# Antibody Fv variants against the bacterial RNA-binding protein KhpA

KhpA sequence: MEKELVAYVAQALVDNPEAVEVAVIEGEKSTILELRVAPDDIGKVIGKHGRIAKSLRTILSAASTKSGKRVVLEILD

Starting Fv sequence: VH: QVQLVQSGAEVKKPGASVKVSCKASGYNFRHAPIHWVRQAPGQGLEWMGYIHVLFDEIKYNEKFKGKATMTSDTSASTAYMELSSLRSDDTAVYYCARGALLSILRLDYWGQGTTVTVSS VL: DIVMTQSPSTLSASVGDRVTITCKASQSIGFDLAWYQQKPGKAPKLLISDWSVLRSGVPSRFSGSGSGTEFTLTISSLQPDDFATYFCQQADDTPVTFGQGTKLEIK

Here is the predicted structure of the unmutated complex.
């Protein structure tokens, strides 16, 4: 459950977990998970040098390999 | 809609300086880095660095430390790159580009480019 | 620095052809590979992110594949609008580096 994985991790990172939303957008060759967080929490999901976001994308990619689906994470500003 | 609009072409003599601007719109300027990329005539793309306002972070390609200075004005949603001590081999098109929000090194929107010509 | 080696440097093809461009990284870059299209006098345009994900508005004839250190861009049926220079880019680490480019020319 890639959507639930993203939501759980984002909620653990942010100050406003109740504002965390994940939408699923079906694309032609991939499924896109669109993450929304409170504006003041965007930096907590990205991290300096982008390292937090990169770790999350890596975990999601590993989970997607097991399921056989191409799943991509994006954040909405 | 995300847009990056750069300042106009510049012609400079060796030894001069130039400052290129990049005005961003259509997103929160603080939330994504602005990168600078150069392309010499007939050549490939060469990354110069980025500025990420949210993290107060500036990262330079080592090749351009001392040559390029990156700054920003958040209230104007504008990034700047200054090149000092210009030489003829600094002649190139200079692009600004926005890094993606979660993949900050992926360049998802580009400015139109600013041609800087350095001739004696 | 992660070196990106692109081949071929120039590719001549006809409308309707299937073409493949290869990009090799000097070390594993995970999933952080992007492909850009650049037409003369224009800025590069992002086509593919995360080695295989088409960006919005990019025709379905474009596809990306790869694993580890070797990646390909494929155009399944070349159209007149596709004649351009193509660059791969690793988005894994700084300094950001690009392949040297592939100029796709009409035969």
């Amino acid at each position: 459950m890639e959507k639930e994985l993203v939501a759980y991790v984002a909620q653990a990172l942010v100050d406003n977990p109740e504002a965390v939303e994940v939408a699923v957008i079906e694309g032609e060759k991939s499924t896109i998970l669109e993450l929304r967080v409170a504006p003041d929490d965007i930096g907590k999901v990205i991290g300096k040098h982008g390292r937090i976001a990169k770790s999350l994308r890596t975990i999601l990619s590993a989970a997607s390999t097991k399921s056989g689906k191409r799943v991509v994470l994006e954040i909405l500003d | 809609q995300v847009q990056l609009v750069q300042s106009g072409a510049e012609v400079k003599k060796p030894g001069a300086s130039v400052k290129v601007s990049c005005k961003a719109s259509g997103y929160n300027f603080r939330h994504a880095p602005i990168h600078w990329v150069r392309q010499a005539p007939g050549q490939g793309l060469e990354w110069m660095g980025y500025i990420h306002v949210l993290f107060d972070e500036i990262k330079y390609n080592e090749k351009f430390k001392g040559k390029a200075t990156m700054t920003s004005d958040t209230s104007a949603s504008t990034a700047y790159m200054e090149l000092s001590s210009l030489r003829s081999d600094d002649t190139a098109v200079y692009y600004c580009a926005r890094g993606a929000l979660l993949s900050i090194l992926r360049l998802d929107y580009w400015g139109q480019g600013t041609t800087v010509t350095v001739s004696s | 620095d992660i070196v990106m080696t692109q081949s071929p440097s120039t590719l001549s093809a006809s409308v309707g052809d299937r073409v493949t461009i290869t990009c090799k990284a000097s070390q594993s870059i995970g999933f952080d590979l992007a492909w850009y299209q650049q037409k003369p006098g224009k800025a590069p345009k992002l086509l593919i992110s995360d080695w295989s994900v088409l960006r919005s508005g990019v025709p379905s004839r474009f596809s990306g594949s790869g694993s580890g250190t070797e990646f390909t861009l494929t155009i399944s049926s070349l159209q007149p609008d596709d004649f351009a220079t193509y660059f791969c880019q690793q988005a894994d680490d700084t300094p950001v580096t690009f392949g040297q480019g592939t100029k796709l020319e009409i035969k």

Antibody residues are labelled heavy or light and numbered sequentially along each chain; residues with no chain label belong to KhpA. All structures and binding effects described here were computed, and none was measured.

In the starting model, the heavy chain covered Ile42 and Gly43, the loop from Gly47 to Gly50, and the strand leading to Asp77. The light chain formed salt bridges with Lys54, Arg57 and Glu74. Each design was made from the best one so far, called the parent, and compared with it.

## Heavy CDR-H2 and CDR-H1

With heavy Tyr50→Gln and heavy Leu54→Thr, the predicted grip on KhpA was far looser than the parent's. The leucine had rested against Gly43, which the shorter threonine hardly reached, and the glutamine lost the tyrosine's faint contact with His49. Heavy Ile104 also left His49 and Gly50, and light Asp50 lost its salt bridge to Arg57. Glycine leaves backbone exposed, which leucine may have covered better, but neither mutation was tested alone.

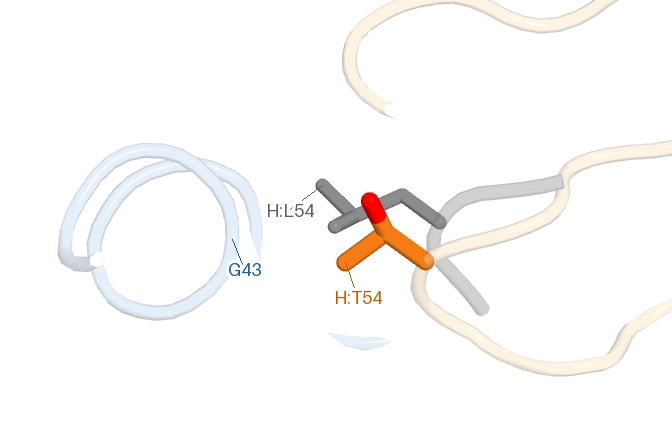
Heavy Leu54→Thr beside Gly43, with the old side chain gray, the new one orange and target residues blue. Dashes in these pictures mark polar contacts in a single prediction; the text follows the consensus of the predictions, so the two can differ.

With heavy Asn28→Arg included, the binder was expected to track the parent closely. Arginine kept the backbone hydrogen bond to Asp77 and added packing against it, but formed no salt bridge despite the opposite charge. The mutation was not carried forward.

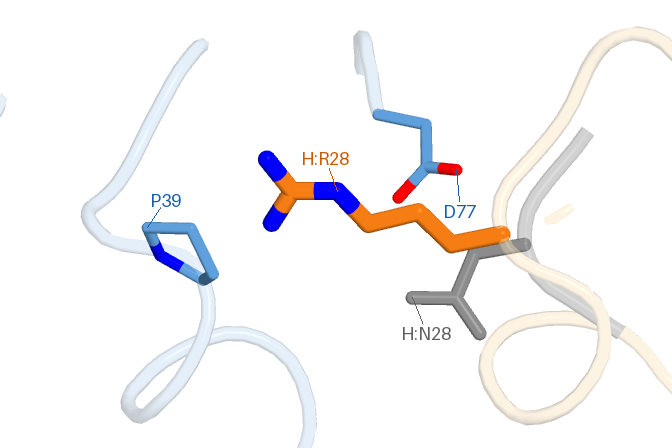
Heavy Asn28→Arg with KhpA Pro39 and Asp77.

Heavy His31→Gln was predicted to weaken binding. Histidine had lain against Ile42 and Asp77 and hydrogen-bonded to the latter. Glutamine stayed on Ile42 but bonded to the Pro39 backbone instead, and heavy Asn28 also lost its bond to Asp77. The new bond apparently did not make up for releasing that aspartate.

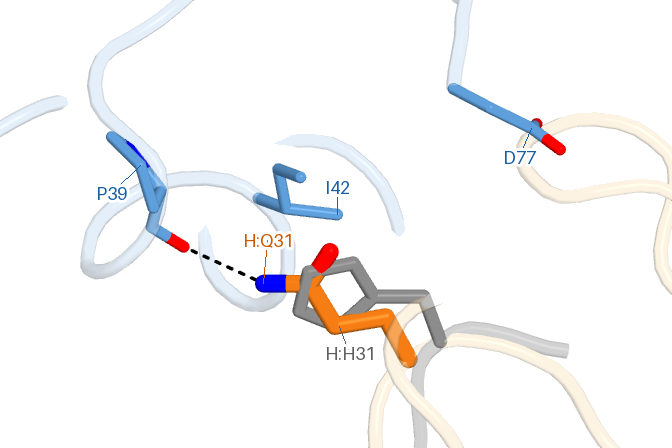
Heavy His31→Gln with KhpA Pro39, Ile42 and Asp77.

## The light-chain loops and heavy position 31

Carrying light Phe31→Thr and light Val53→Trp, the modelled binder bound worse than the parent. Tryptophan kept the contact with Val72 and reached Ile32, while threonine only grazed Ser61, where the phenyl ring had packed. Either the lost ring or the added bulk could have been responsible.

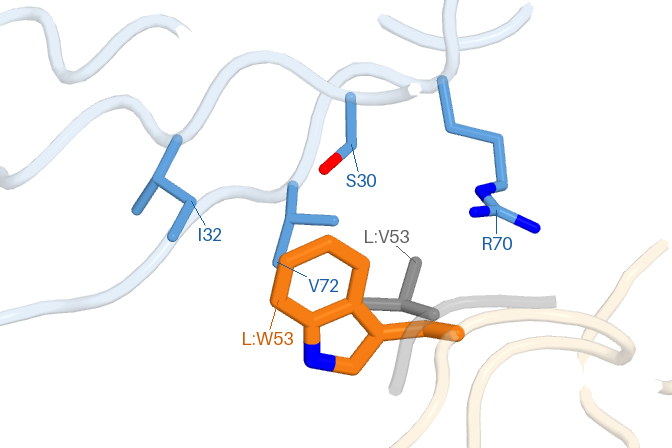
Light Val53→Trp among KhpA Ser30, Ile32, Arg70 and Val72.

The variant with heavy His31→Tyr and light Ser52→Asp had a looser computed grip than the parent. Tyrosine preserved the packing on Ile42 and Asp77 but not the hydrogen bond. The new aspartate turned a marginal contact with Arg70 into a salt bridge. This suggested that an aromatic ring alone could not replace histidine, although the aspartate may have had its own cost.

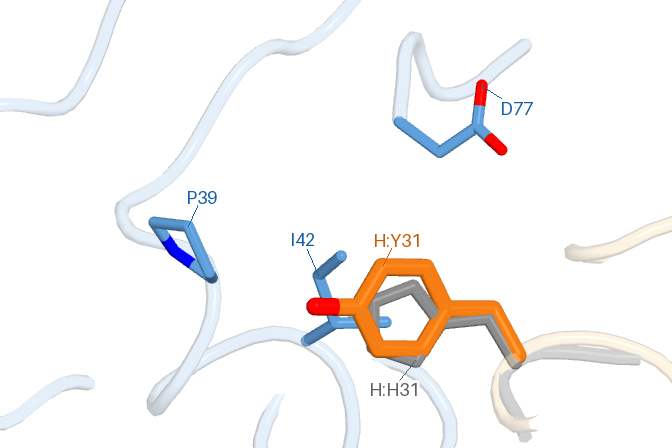
Heavy His31→Tyr beside KhpA Pro39, Ile42 and Asp77.

With heavy His31→Ile and light Asp92→Tyr in place, the binder was predicted to underperform the parent. Isoleucine, whose side chain cannot hydrogen-bond, held only Ile42. The uncharged tyrosine gave up both the salt bridge and the backbone hydrogen bond to Lys54. The pose shifted: heavy Phe55 moved off Gly43 and Gly47 onto His49, and heavy Arg98 paired with Asp77. Losing polar anchors on both chains plausibly allowed the movement.

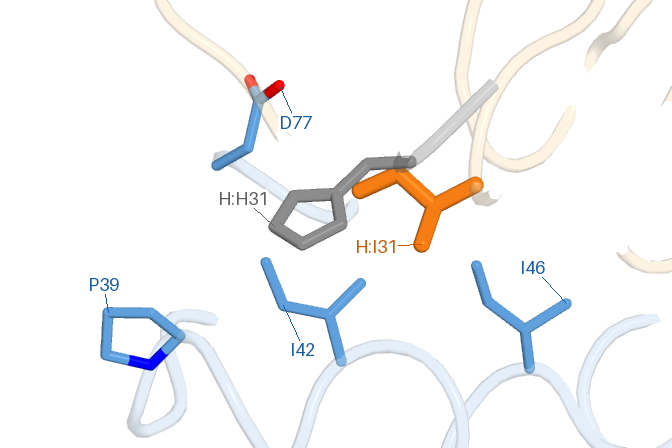
Heavy His31→Ile with KhpA Pro39, Ile42, Ile46 and Asp77.

In the prediction, heavy His31→Leu with heavy Glu57→Ser made binding far weaker. The complex could not be placed reliably, so no new contacts could be read. In the parent, the histidine had hydrogen-bonded to Asp77 and the glutamate to His49, and removing both may have left the heavy chain poorly anchored.

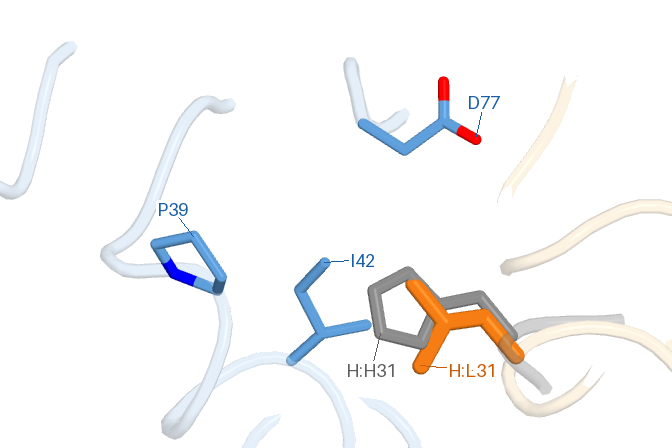
Heavy His31→Leu, shown with KhpA Pro39, Ile42 and Asp77.

## Heavy CDR-H3 and the surrounding loops

Carrying heavy Leu102→Phe and light Arg55→Ser, the Fv was predicted to bind like the parent. The larger ring kept Ala53, Leu73 and Ile75, left Glu74, and reached Val45, Leu56 and Arg57. Serine lost the arginine's salt bridge to Glu74. Broader packing may have offset the lost charge pair, or neither mattered much. The starting design remained the parent.

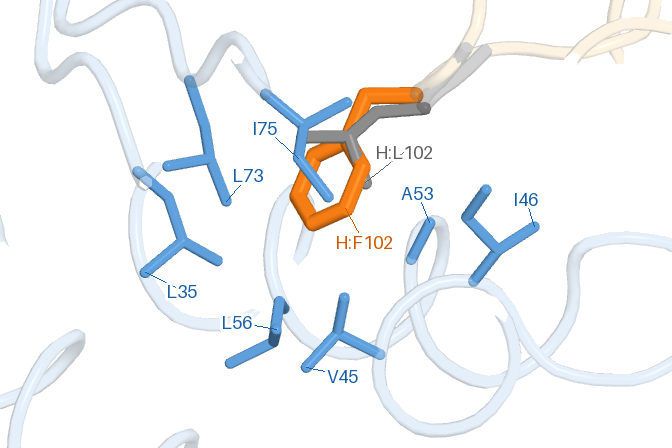
Heavy Leu102→Phe among KhpA residues including Val45, Ala53, Leu56, Leu73 and Ile75.

With heavy Ser103→Asn and light Trp51→Ala, the modelled grip was tighter than before. Asparagine settled against Arg57, which serine had only brushed, and heavy Leu102 gained a backbone hydrogen bond to that arginine. Alanine gave up the tryptophan's contact with Arg70, light Phe31 moved from Ser61 to Arg70, and light Asp50 lost its salt bridge to Arg57. A closer fit of CDR-H3, relief from a bulky ring, or both could explain the gain. This design became the parent.

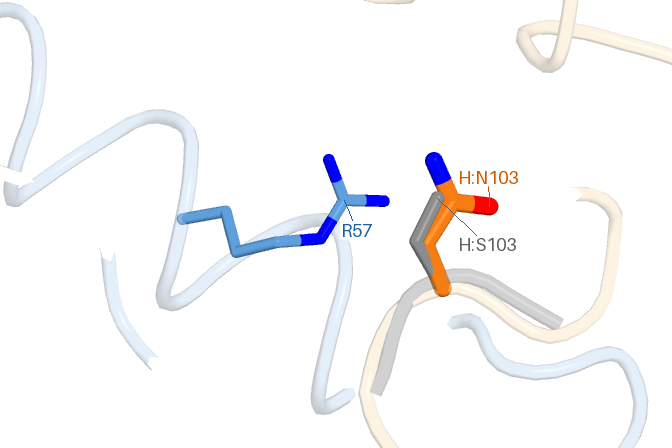
Heavy Ser103→Asn beside KhpA Arg57.

Once heavy Glu57→Leu and light Phe31→Asn were included, the binder was expected to fall far short of the parent. No dependable binding pose emerged. Leucine could not supply the glutamate's hydrogen bond to His49, and asparagine lacked the ring that had lain on Arg70. Both positions had been changed in earlier unfavorable pairs, so the loss could not be assigned to either.

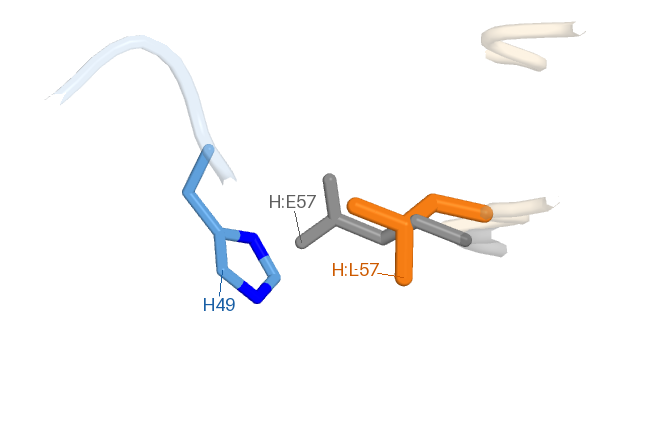
Heavy Glu57→Leu, shown with KhpA His49.

Heavy Ile104→Leu made essentially no difference to predicted binding. Leucine covered His49 and Gly50 as isoleucine had, and also touched Ile46. The position seemed to accept either of these equally sized hydrophobic side chains, and the parent kept isoleucine.

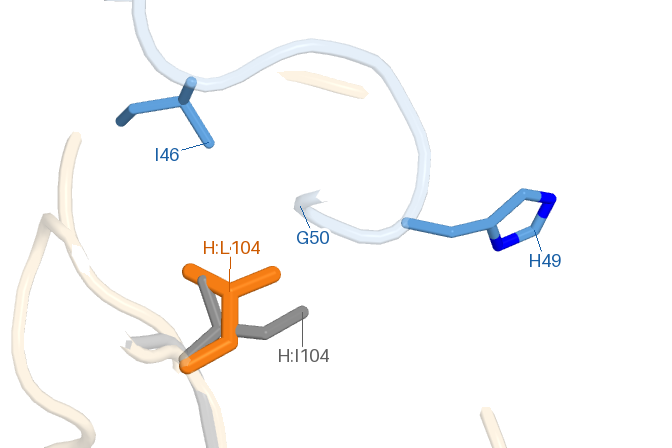
Heavy Ile104→Leu with KhpA Ile46, His49 and Gly50.

## Heavy-chain contacts around His49, Arg57 and Asp77

Carrying heavy Glu57→Asp and heavy Leu102→Met, the modelled Fv bound better than the parent. The shorter acid kept the hydrogen bond to His49 and packed against Lys48. Methionine retained the leucine's contacts and added packing on Leu56 and Arg57, perhaps because its flexible chain adapted to this largely hydrophobic patch. Heavy Leu101 also reached Ile46, and light Asp50 met Val72. Both mutations were carried forward.

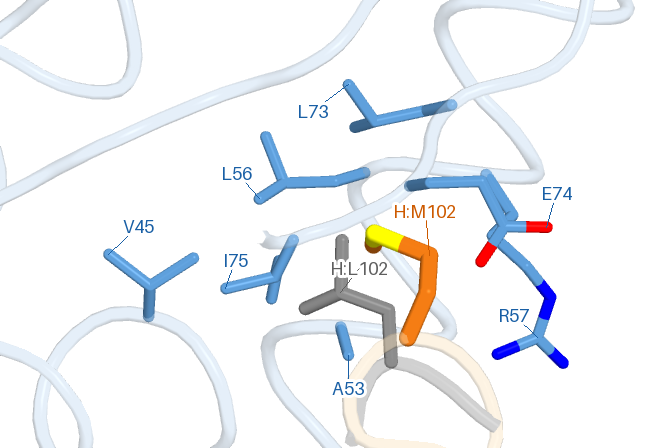
Heavy Leu102→Met among KhpA Val45, Ala53, Leu56, Arg57, Leu73, Glu74 and Ile75.

The heavy Asp57→Glu variant's predicted grip was about as tight as the parent's. Glutamate still hydrogen-bonded to His49, packing there instead of on Lys48. Because this reversal changed so little, heavy Met102 probably accounted for the preceding gain. The parent retained aspartate.

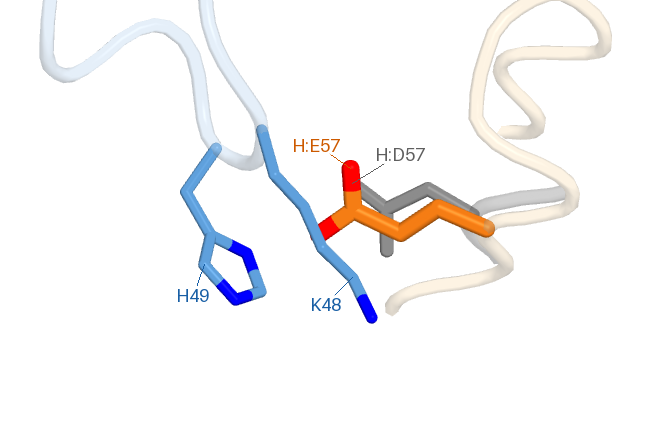
Heavy Asp57→Glu beside KhpA Lys48 and His49.

With heavy Tyr27→Val included, the binder was computed to stay level with the parent. Tyrosine had scarcely reached Asp77, and valine made no lasting contact with KhpA, consistent with a peripheral position. Asp77 gained a salt bridge to heavy Arg98 and lost packing from heavy His31. The mutation was not kept.

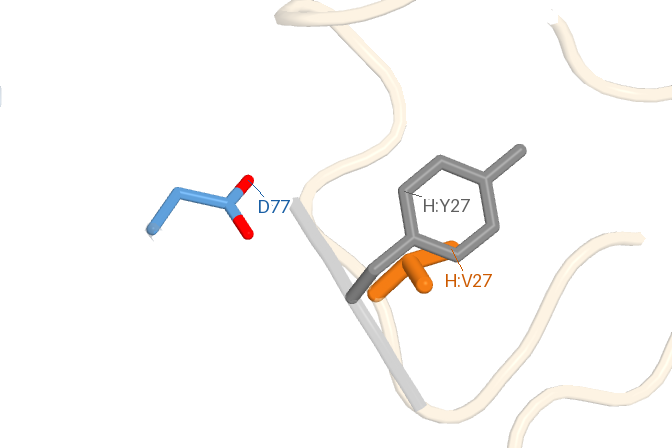
Heavy Tyr27→Val near KhpA Asp77.

Heavy His31→Met with heavy Ile104→Val was predicted to weaken binding. Methionine touched Ile42 but released Asp77, and the smaller valine kept Gly50 but not His49. Heavy Leu54 also left Gly43, and heavy Met102 left Leu56. The result matched the other histidine replacements, though the valine may have contributed.

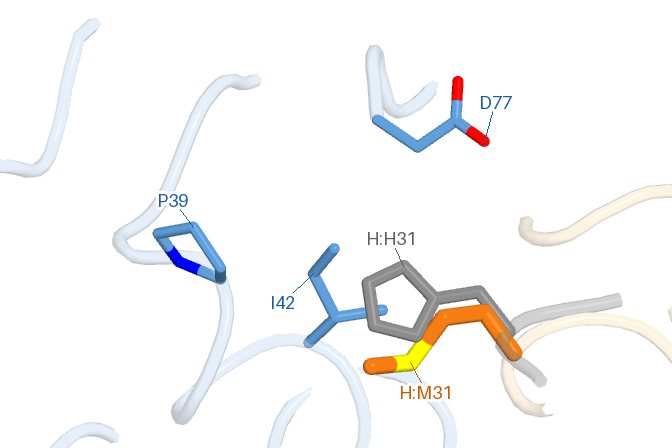
Heavy His31→Met with KhpA Pro39, Ile42 and Asp77.

Carrying heavy Met102→Val, the Fv was predicted to bind better than the parent. Valine gave up Ala53 and Leu56 but stayed against Arg57, Leu73, Glu74 and Ile75 and kept the backbone hydrogen bond. Heavy His31 gained contact with Pro39, and heavy Leu101 with Ile42. The compact side chain may have let neighboring residues settle closer, suggesting that fit mattered more here than reach. The mutation was kept.

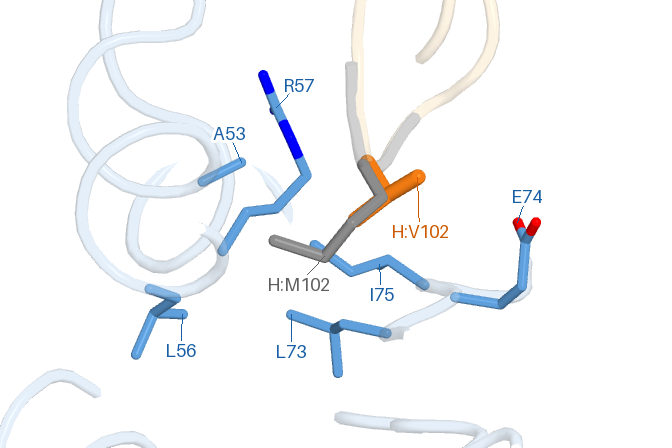
Heavy Met102→Val among KhpA Ala53, Leu56, Arg57, Leu73, Glu74 and Ile75.

## The whole interface

That last design was the best overall, with far better predicted binding than the start and a confidently modelled interface. It carried heavy Glu57→Asp, heavy Leu102→Val, heavy Ser103→Asn and light Trp51→Ala.

Final Fv sequence: VH: QVQLVQSGAEVKKPGASVKVSCKASGYNFRHAPIHWVRQAPGQGLEWMGYIHVLFDDIKYNEKFKGKATMTSDTSASTAYMELSSLRSDDTAVYYCARGALVNILRLDYWGQGTTVTVSS VL: DIVMTQSPSTLSASVGDRVTITCKASQSIGFDLAWYQQKPGKAPKLLISDASVLRSGVPSRFSGSGSGTEFTLTISSLQPDDFATYFCQQADDTPVTFGQGTKLEIK

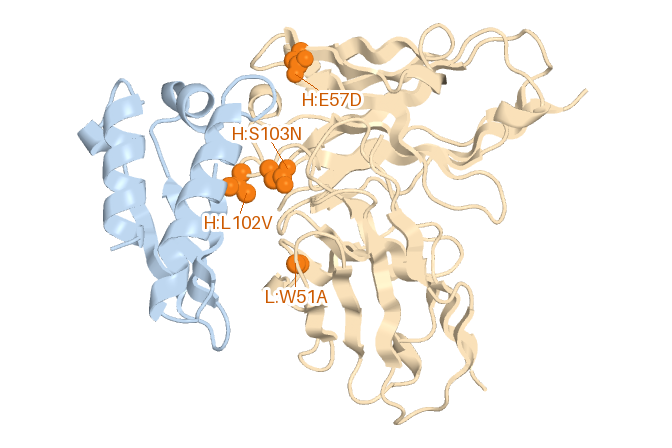
The final complex, with KhpA pale blue, the Fv pale orange and side chains that differ from the start as orange spheres.

The predictions favored a largely hydrophobic CDR-H3: heavy Leu101 across Ile42, Ile46 and the end of the strand, a compact valine at heavy 102, and isoleucine or leucine at heavy 104. Asparagine at heavy 103, against Arg57, was favored together with alanine at light 51. Heavy Leu54 and heavy Phe55 covered the surface around Gly43, and either acid served at heavy 57 as a partner for His49. Salt bridges joined light Asp32 to Arg57, light Asp92 to Lys54, and heavy Arg106 and light Arg55 to Glu74.

The models argued most consistently against replacing heavy His31, although its bond to Asp77 was absent from the final model and so may not be the whole reason. On the evidence of paired mutations only, they also disfavored removing the acid at heavy 57 or light 92, and putting small polar residues in place of heavy Leu54 or light Phe31. Larger side chains that simply touched more of KhpA brought no reliable predicted gain.